A leucine sits in a loop rich in polar and acidic side chains, offering a nonpolar foothold beside the helices of the site. It belongs to our target, an interleukin family protein from Anura, the frogs and toads.

Target sequence: MKFCLLLTLFFFTCKTVKCQSGDAEGNCSRVVNIFPAKLKELRATFQKIKNFFQMKDNALEIVLLQDDLLQEFKGNLGCQSVSETIRFYLEEVLPQANHYKMNVSFLKDKLLDLKHTLRRCHNFLPCERKSKAIKQIKQTYNKMHEQGIYKAMGEFDILIDYIEDYLMSRKK

The binder is a nanobody with three binding loops, CDR1 to CDR3, and it starts as: EVQLVESGGGLVQPGRSLTLSCAASGFTISDYIFGWYRQAPGKQRELVAAINDVGTNIADSVKGRFTISRDNAKNSIYLQMNSLRPEDTALYYCAAVTDNRKKRYWGQGTQVTVSS

The predicted pose of the binder on its target:
Amino acid sequence: MKFCLLLTLFFFTCKTVKCQSGDAEGNCSRVVNIFPAKLKELRATFQKIKNFFQMKDNALEIVLLQDDLLQEFKGNLGCQSVSETIRFYLEEVLPQANHYKMNVSFLKDKLLDLKHTLRRCHNFLPCERKSKAIKQIKQTYNKMHEQGIYKAMGEFDILIDYIEDYLMSRKK
Amino acid sequence: EVQLVESGGGLVQPGRSLTLSCAASGFTISDYIFGWYRQAPGKQRELVAAINDVGTNIADSVKGRFTISRDNAKNSIYLQMNSLRPEDTALYYCAAVTDNRKKRYWGQGTQVTVSS
Repeated sequence: MKFCLLLTLFFFTCKTVKCQSGDAEGNCSRVVNIFPAKLKELRATFQKIKNFFQMKDNALEIVLLQDDLLQEFKGNLGCQSVSETIRFYLEEVLPQANHYKMNVSFLKDKLLDLKHTLRRCHNFLPCERKSKAIKQIKQTYNKMHEQGIYKAMGEFDILIDYIEDYLMSRKK
Repeated sequence: EVQLVESGGGLVQPGRSLTLSCAASGFTISDYIFGWYRQAPGKQRELVAAINDVGTNIADSVKGRFTISRDNAKNSIYLQMNSLRPEDTALYYCAAVTDNRKKRYWGQGTQVTVSS
């Protein structure tokens, strides 16, 4: 039975709406059904600005968001890696892109909404390990200086595709 | 199946011009970012010029001398190289990148040699 009397050692369920087991089993399934619409909105918002960034990206042979990030998304670090990657964009890339007076506020709002929706499924983040892929991505981004902004923003559609692939891998 | 075939390379004297062509098949060129890259012996491959349906980007090292264009009817991309210098000697590659930047296609390359 679900109760939280004296047995609150870990993620006990109680009469509250926050149920650890419910989020893992039921809410992720319902949230997966909502994500196609959210990803479609994110893609449409990015489409309006993508050419500006992609044409200013001089390093076409560099892929910032490589397949090793996608493999991390699908692996044991998946929800942590997705969270770290979204935070990298929200906290570093998008603020720096604002220097170019592009209106990225709608993209930021949609990505933040996606992040909040994802947290309803991610109550069980791996505790201590860091994403090796996102660490490498940040290093490459910083070494590129101004070109890093164009590269990272130009690859925003890759980010969306990788998040979509992550969500499909969790569908059961 | 995407294929990129370069042509137009050769031996030229300094100060002369060359036009490189890249014939694309298996896709519509308006859906891709196209680039010309070059690799000199012992050096890393570098971007020379890029084009999509919105505009162009020319590397600083060749700005004012090289231009890139496309012909949608011929499904082809061109690199016009003027005022060639010996340091332009390289193997020149055509590349296509999907607009989501996940897939990249490379041609086999065409040699440009600028020498007296």

All structures and shifts in binding described here are computational predictions, not experimental observations. Numbering runs sequentially along each chain, and changes always refer to the nanobody. Each variant is built on and compared with the reference, the best design so far.

The first variant is G35L+N52L+R101Q, one change in each CDR. The starting design cannot be placed reliably on the target, so the old contacts are unknown. Predicted binding is weaker, and no dependable structure emerges to explain why.

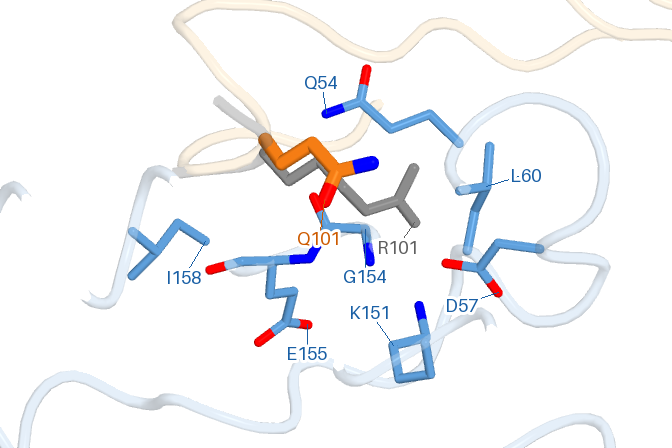
R101Q is shown with target Q54, L60 and E155, with the old side chain gray, the new one orange and target residues blue. In every panel, a dashed line is a polar contact in that particular model; the text goes by what most predictions agree on, which may be fewer bonds.

I33A+N100D+K102R trims a CDR1 side chain, adds an acid to CDR3 and exchanges one base for another. It weakens predicted binding, and the placement stays uncertain.

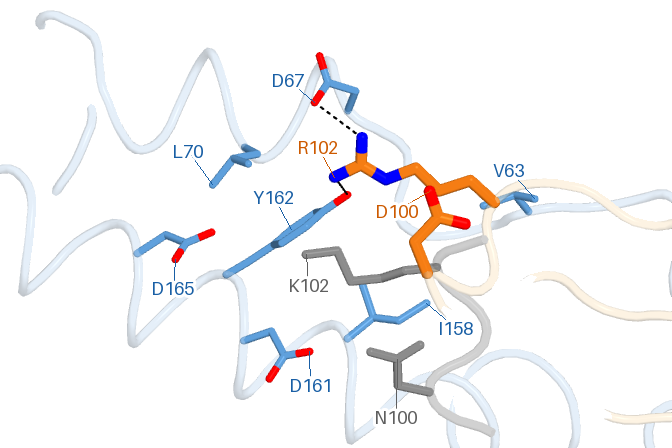
K102R and N100D appear with target I158, D161 and Y162.

A50E+D99E+N100F+R101K puts an acid in CDR2 and an aromatic ring between two conservative CDR3 changes. Binding is again predicted to be weaker, with no trustworthy contacts to interpret.

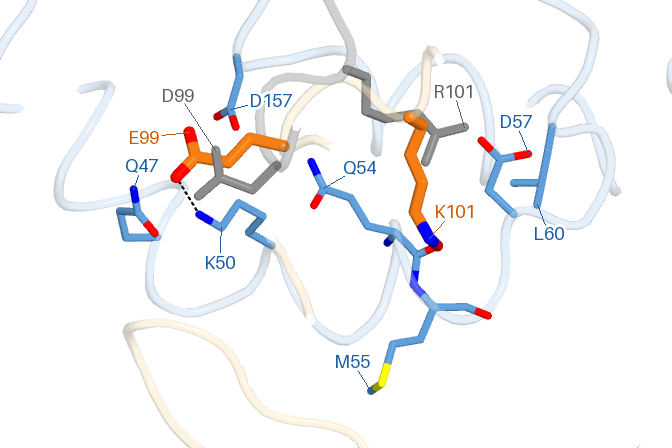
R101K and D99E are drawn with target K50, Q54 and D157.

N52Y+N100I+R104D replaces two amides with more hydrophobic groups and reverses a CDR3 charge. The prediction is weaker binding, still without a settled orientation.

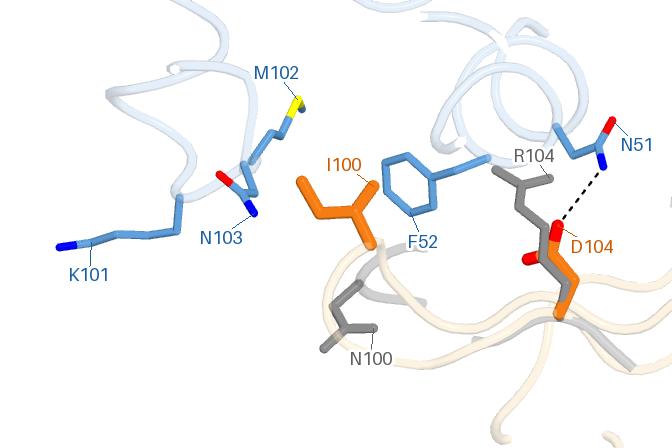
R104D and N100I are shown with target N51, F52 and M102, with the old binder superposed on the new pose.

D53S+G55D+D99S moves an acid along CDR2 and removes another from CDR3. Predicted binding is stronger, and this variant becomes the reference. A credible complex now appears: D55 brushes target N51 and M55, S99 grazes target K50, Q54 and D157, and S53 has no consistent partner. Removing a negative charge near target D157 may relieve repulsion, although no single change can take the credit.

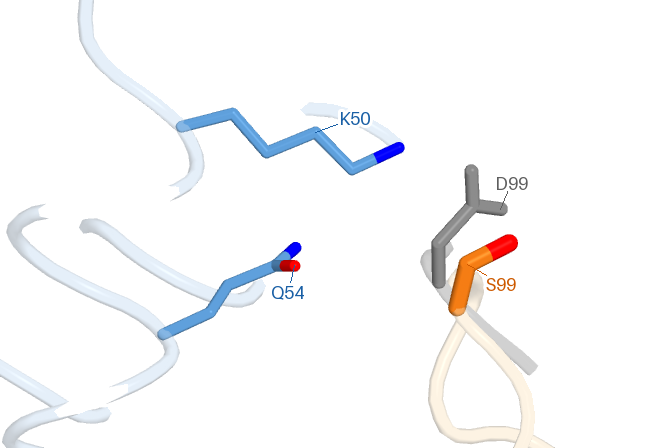
D99S is shown with target K50 and Q54.

I33R+D55N+A95G alters residues in light contact: I33 with target Q54 and M55, D55 with target N51 and M55, and A95 with the target's loop leucine, L60. Predicted binding weakens. The complex is no longer well defined, so the cause remains open.

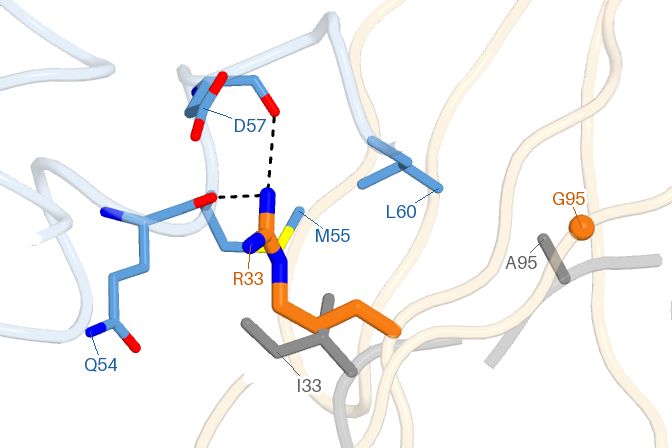
I33R and A95G appear with target Q54, M55 and L60.

S99T+N100M+R101T rewrites the middle of CDR3. In the reference, S99 makes its light contacts, N100 grazes target I158, and R101 lies against target Q54 and E155 while hydrogen bonding to the backbone of target G154. Predicted binding is about the same, so the reference stays. T101 disengages, and R104 loses its bond to the backbone of target I62. However, T99 hydrogen bonds to target Q54 and D157, T99 and K102 rest on target I158, and I33 settles against target M55. Gains and losses plausibly cancel.

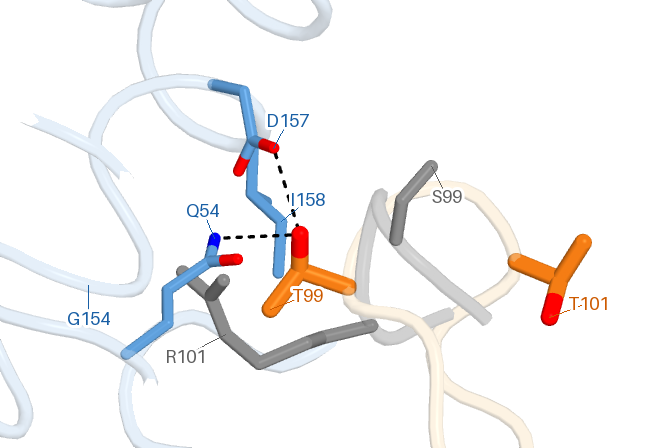
R101T and S99T are drawn with target Q54, D157 and I158, with the old binder superposed on the new pose.

N52T+A95M+R101H+R104Y revisits positions 95 and 101 and replaces two other interface residues. N52 hydrogen bonds to target N51 and leans on target M55. R104 bonds to the backbone of target L60 and I62, rests against that leucine, and lies near the like charge of target K151. Binding is predicted to be weaker, and the placement becomes unreliable. Threonine may lack the reach of the N52 amide, but the other changes could equally be responsible.

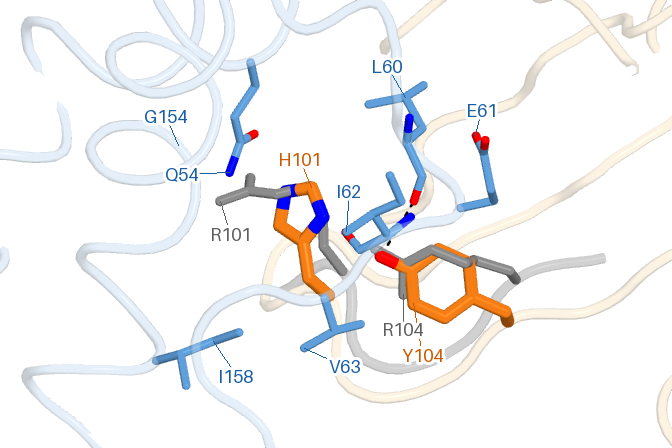
R101H and R104Y appear with target Q54, L60 and I62.

V54H+T56W+R101H+R104F replaces the same two arginines, along with V54, which sits against target N51, and T56, which skims target M55. Predicted binding is essentially unchanged, and the changes are not kept. H54 and W56 make only faint contact, H101 rests on target E155, and F104 covers target L60 and E61. Binder I33 gains packing against target L60, while framework Y37 switches its hydrogen bond from the backbone of target N58 to target E61. Packing seems able to compensate for the arginines' backbone bonds.

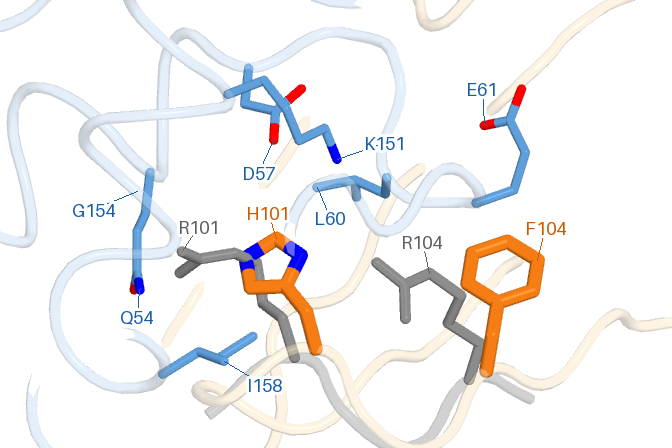
R101H and R104F are shown with target Q54, L60 and E61.

S99G+N100G+R104L strips the side chains that graze the region around target D157 and I158, and removes the arginine bonded to the target loop. Predicted binding holds level, leaving the reference in place. The glycines keep slight contact, and L104 nestles against target L60 and E61. Nonpolar contact, together with less repulsion from target K151, may offset the lost hydrogen bonds.

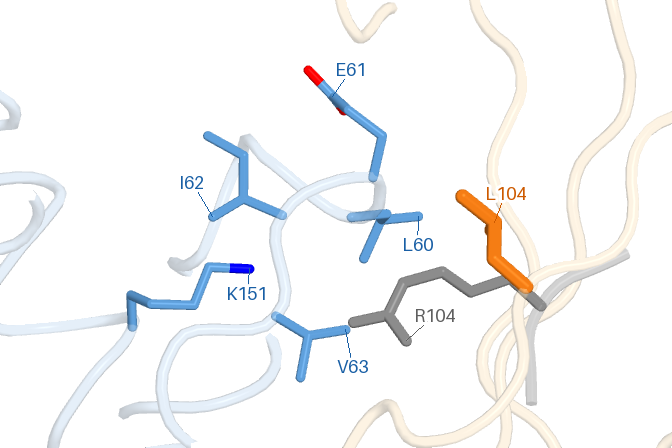
R104L is drawn with target L60, E61 and K151.

D55Q+N57G+S99R changes the lightly engaged D55 and S99, plus N57, which lies against target M55 and hydrogen bonds to its backbone. Predicted binding is far weaker, with no reliable complex. Glycine cannot supply a side-chain hydrogen bond, and arginine may be too large for a position that accepts serine, threonine and glycine.

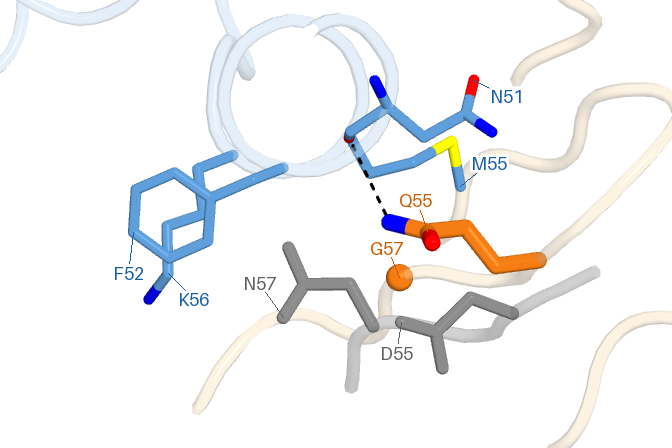
D55Q and N57G appear with target N51, M55 and K56.

D55G+I58Y+S99D restores two starting residues, at positions near target N51 and D157 respectively, and replaces I58, which has no regular contact. Predicted binding turns weaker and the orientation is lost. This supports the idea that D55, S99 or both contributed to the earlier gain, though I58Y clouds the comparison.

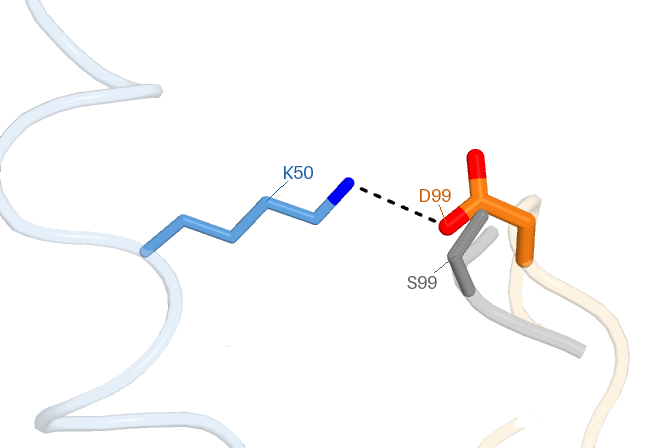
S99D is shown with target K50.

In I33T+V54Q+K102H+K103D, the outgoing I33 brushes target Q54 and M55, V54 rests on target N51, K102 just reaches target Y162, and K103 has no lasting partner. Predicted binding is far stronger, and all four changes enter the reference. H102 fits against target I158 and D161 and hydrogen bonds to the latter. R101 gains a bond to the backbone of target Q54, while R104 loses its bond to target I62. Binder T33 and Q54 make only slight contact, and D103 no steady one. Histidine is an attractive explanation, since its ring can both cover a nonpolar side chain and donate a hydrogen bond to an acid, but it is never tested alone.

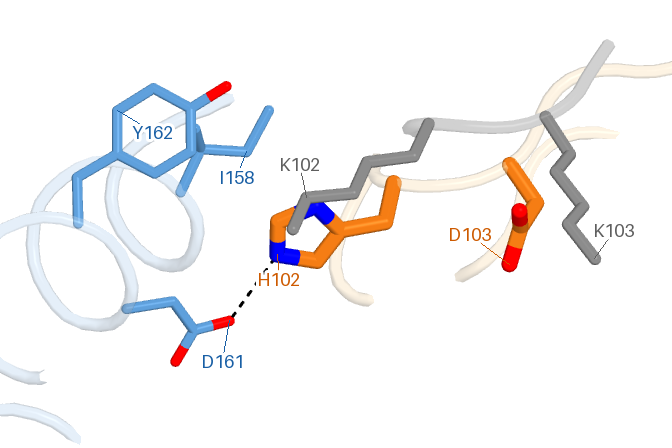
K102H and K103D are drawn with target I158, D161 and Y162.

Next comes T33D+D55H+R101T. In the new reference, T33 skims target M55, D55 hydrogen bonds to target N51, and R101 stretches across target Q54, E155 and I158 while making its backbone bond. Binding is predicted to be much weaker, and no clear placement survives. R101T was tolerated alongside S99T+N100M, so either that compensation is missing here or the other changes do the damage.

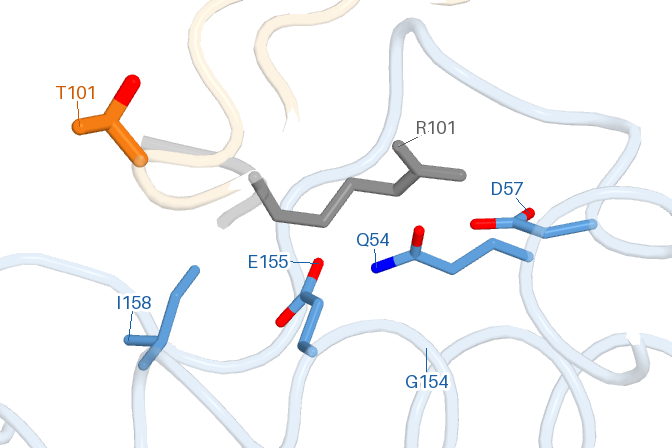
R101T appears with target Q54, E155 and I158, with the variant superposed on the earlier design's pose.

A50V+Q54I+D55G+V97L affects A50, which grazes target M55, binder Q54 and D55, which both meet target N51, and V97, which presses on target L60. Predicted binding weakens sharply, leaving the complex undefined. Loss of the D55 hydrogen bond and crowding by larger side chains are both plausible causes.

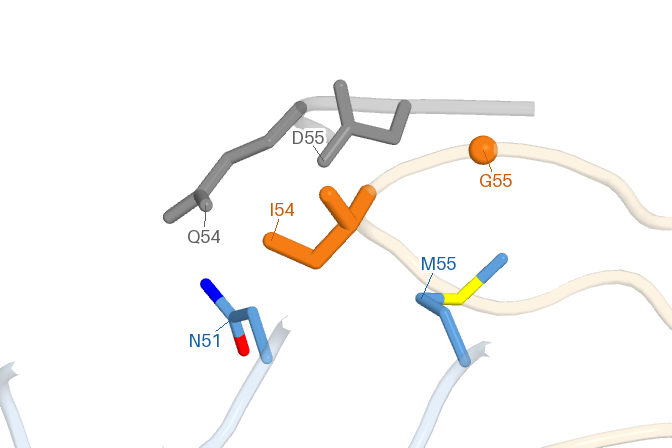
D55G and Q54I are shown with target N51 and M55.

T33L+I51F+N52H+N100S enlarges three residues touching target M55, including N52 with its bond to target N51, and shortens N100, which lies against target D157. The result is far weaker predicted binding with an uncertain orientation. The added bulk may not fit around the target methionine.

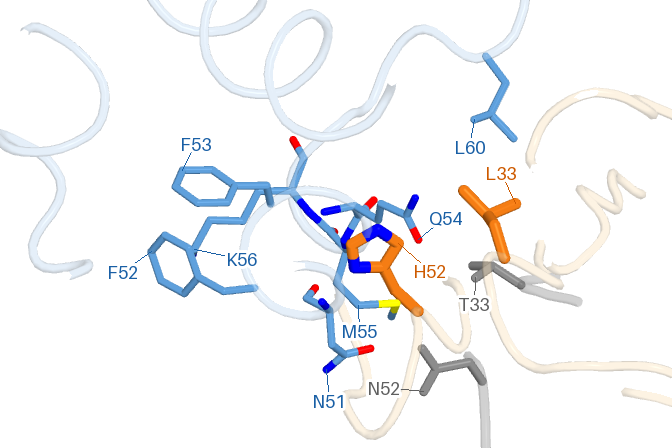
N52H and T33L are drawn with target N51, Q54 and M55, with the variant superposed on the earlier design's pose.

F34M+N100D+D103P changes N100, beside target D157, and two residues without stable target contacts. Predicted binding is much weaker. None of the new residues engages steadily, both S99 and R101 lose their hydrogen bonds to target Q54, and R101 no longer lies against it. D100 may be repelled by target D157 and D161, although the proline could also reshape CDR3.

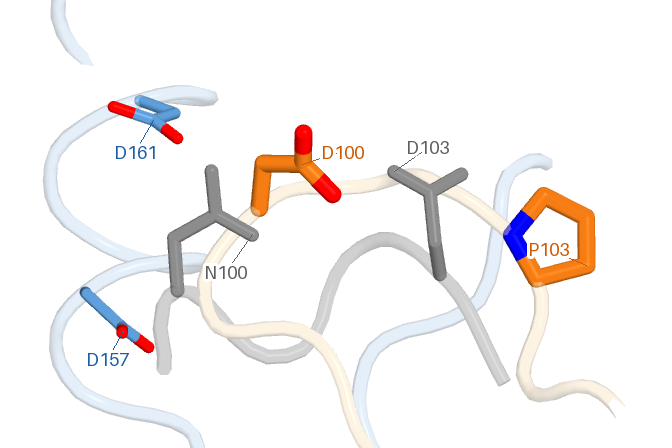
N100D and D103P appear with target D157 and D161.

The best design overall combines D53S+G55D+D99S with I33T+V54Q+K102H+K103D. Its predicted binding is far stronger than that of the starting design, and its interface is modelled with moderate confidence.

Its sequence is: EVQLVESGGGLVQPGRSLTLSCAASGFTISDYTFGWYRQAPGKQRELVAAINSQDTNIADSVKGRFTISRDNAKNSIYLQMNSLRPEDTALYYCAAVTSNRHDRYWGQGTQVTVSS

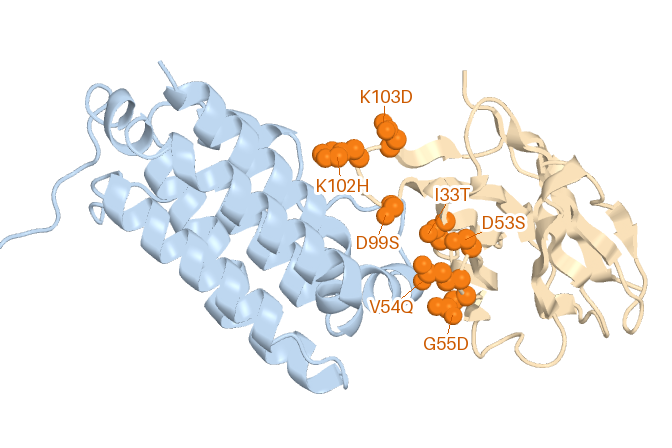
The whole final complex shows the target in pale blue and the binder in pale orange, with side chains that differ from the start as orange spheres.

For this target, the predictions favor a binder that engages three neighboring patches. At target N51 and M55, they favor compact hydrogen-bonding side chains in CDR2, namely N52, D55 and N57. Every variant replacing one of these has weaker predicted binding, though always with other changes present. Around target L60, they favor packing from binder Y37, V97 and W106, while position 104 accepts arginine or, in an earlier reference, leucine or phenylalanine.

Along target Q54 and the acidic helix surrounding target I158, the predictions favor a small neutral residue at binder position 99, arginine at 101 unless other contacts compensate, and a side chain at 102 that both packs and hydrogen bonds, as histidine does. They argue against acids at binder positions 99 and 100, arginine at 99, and extra bulk at 33, 50 and 52, with each warning inferred from changes made in combination.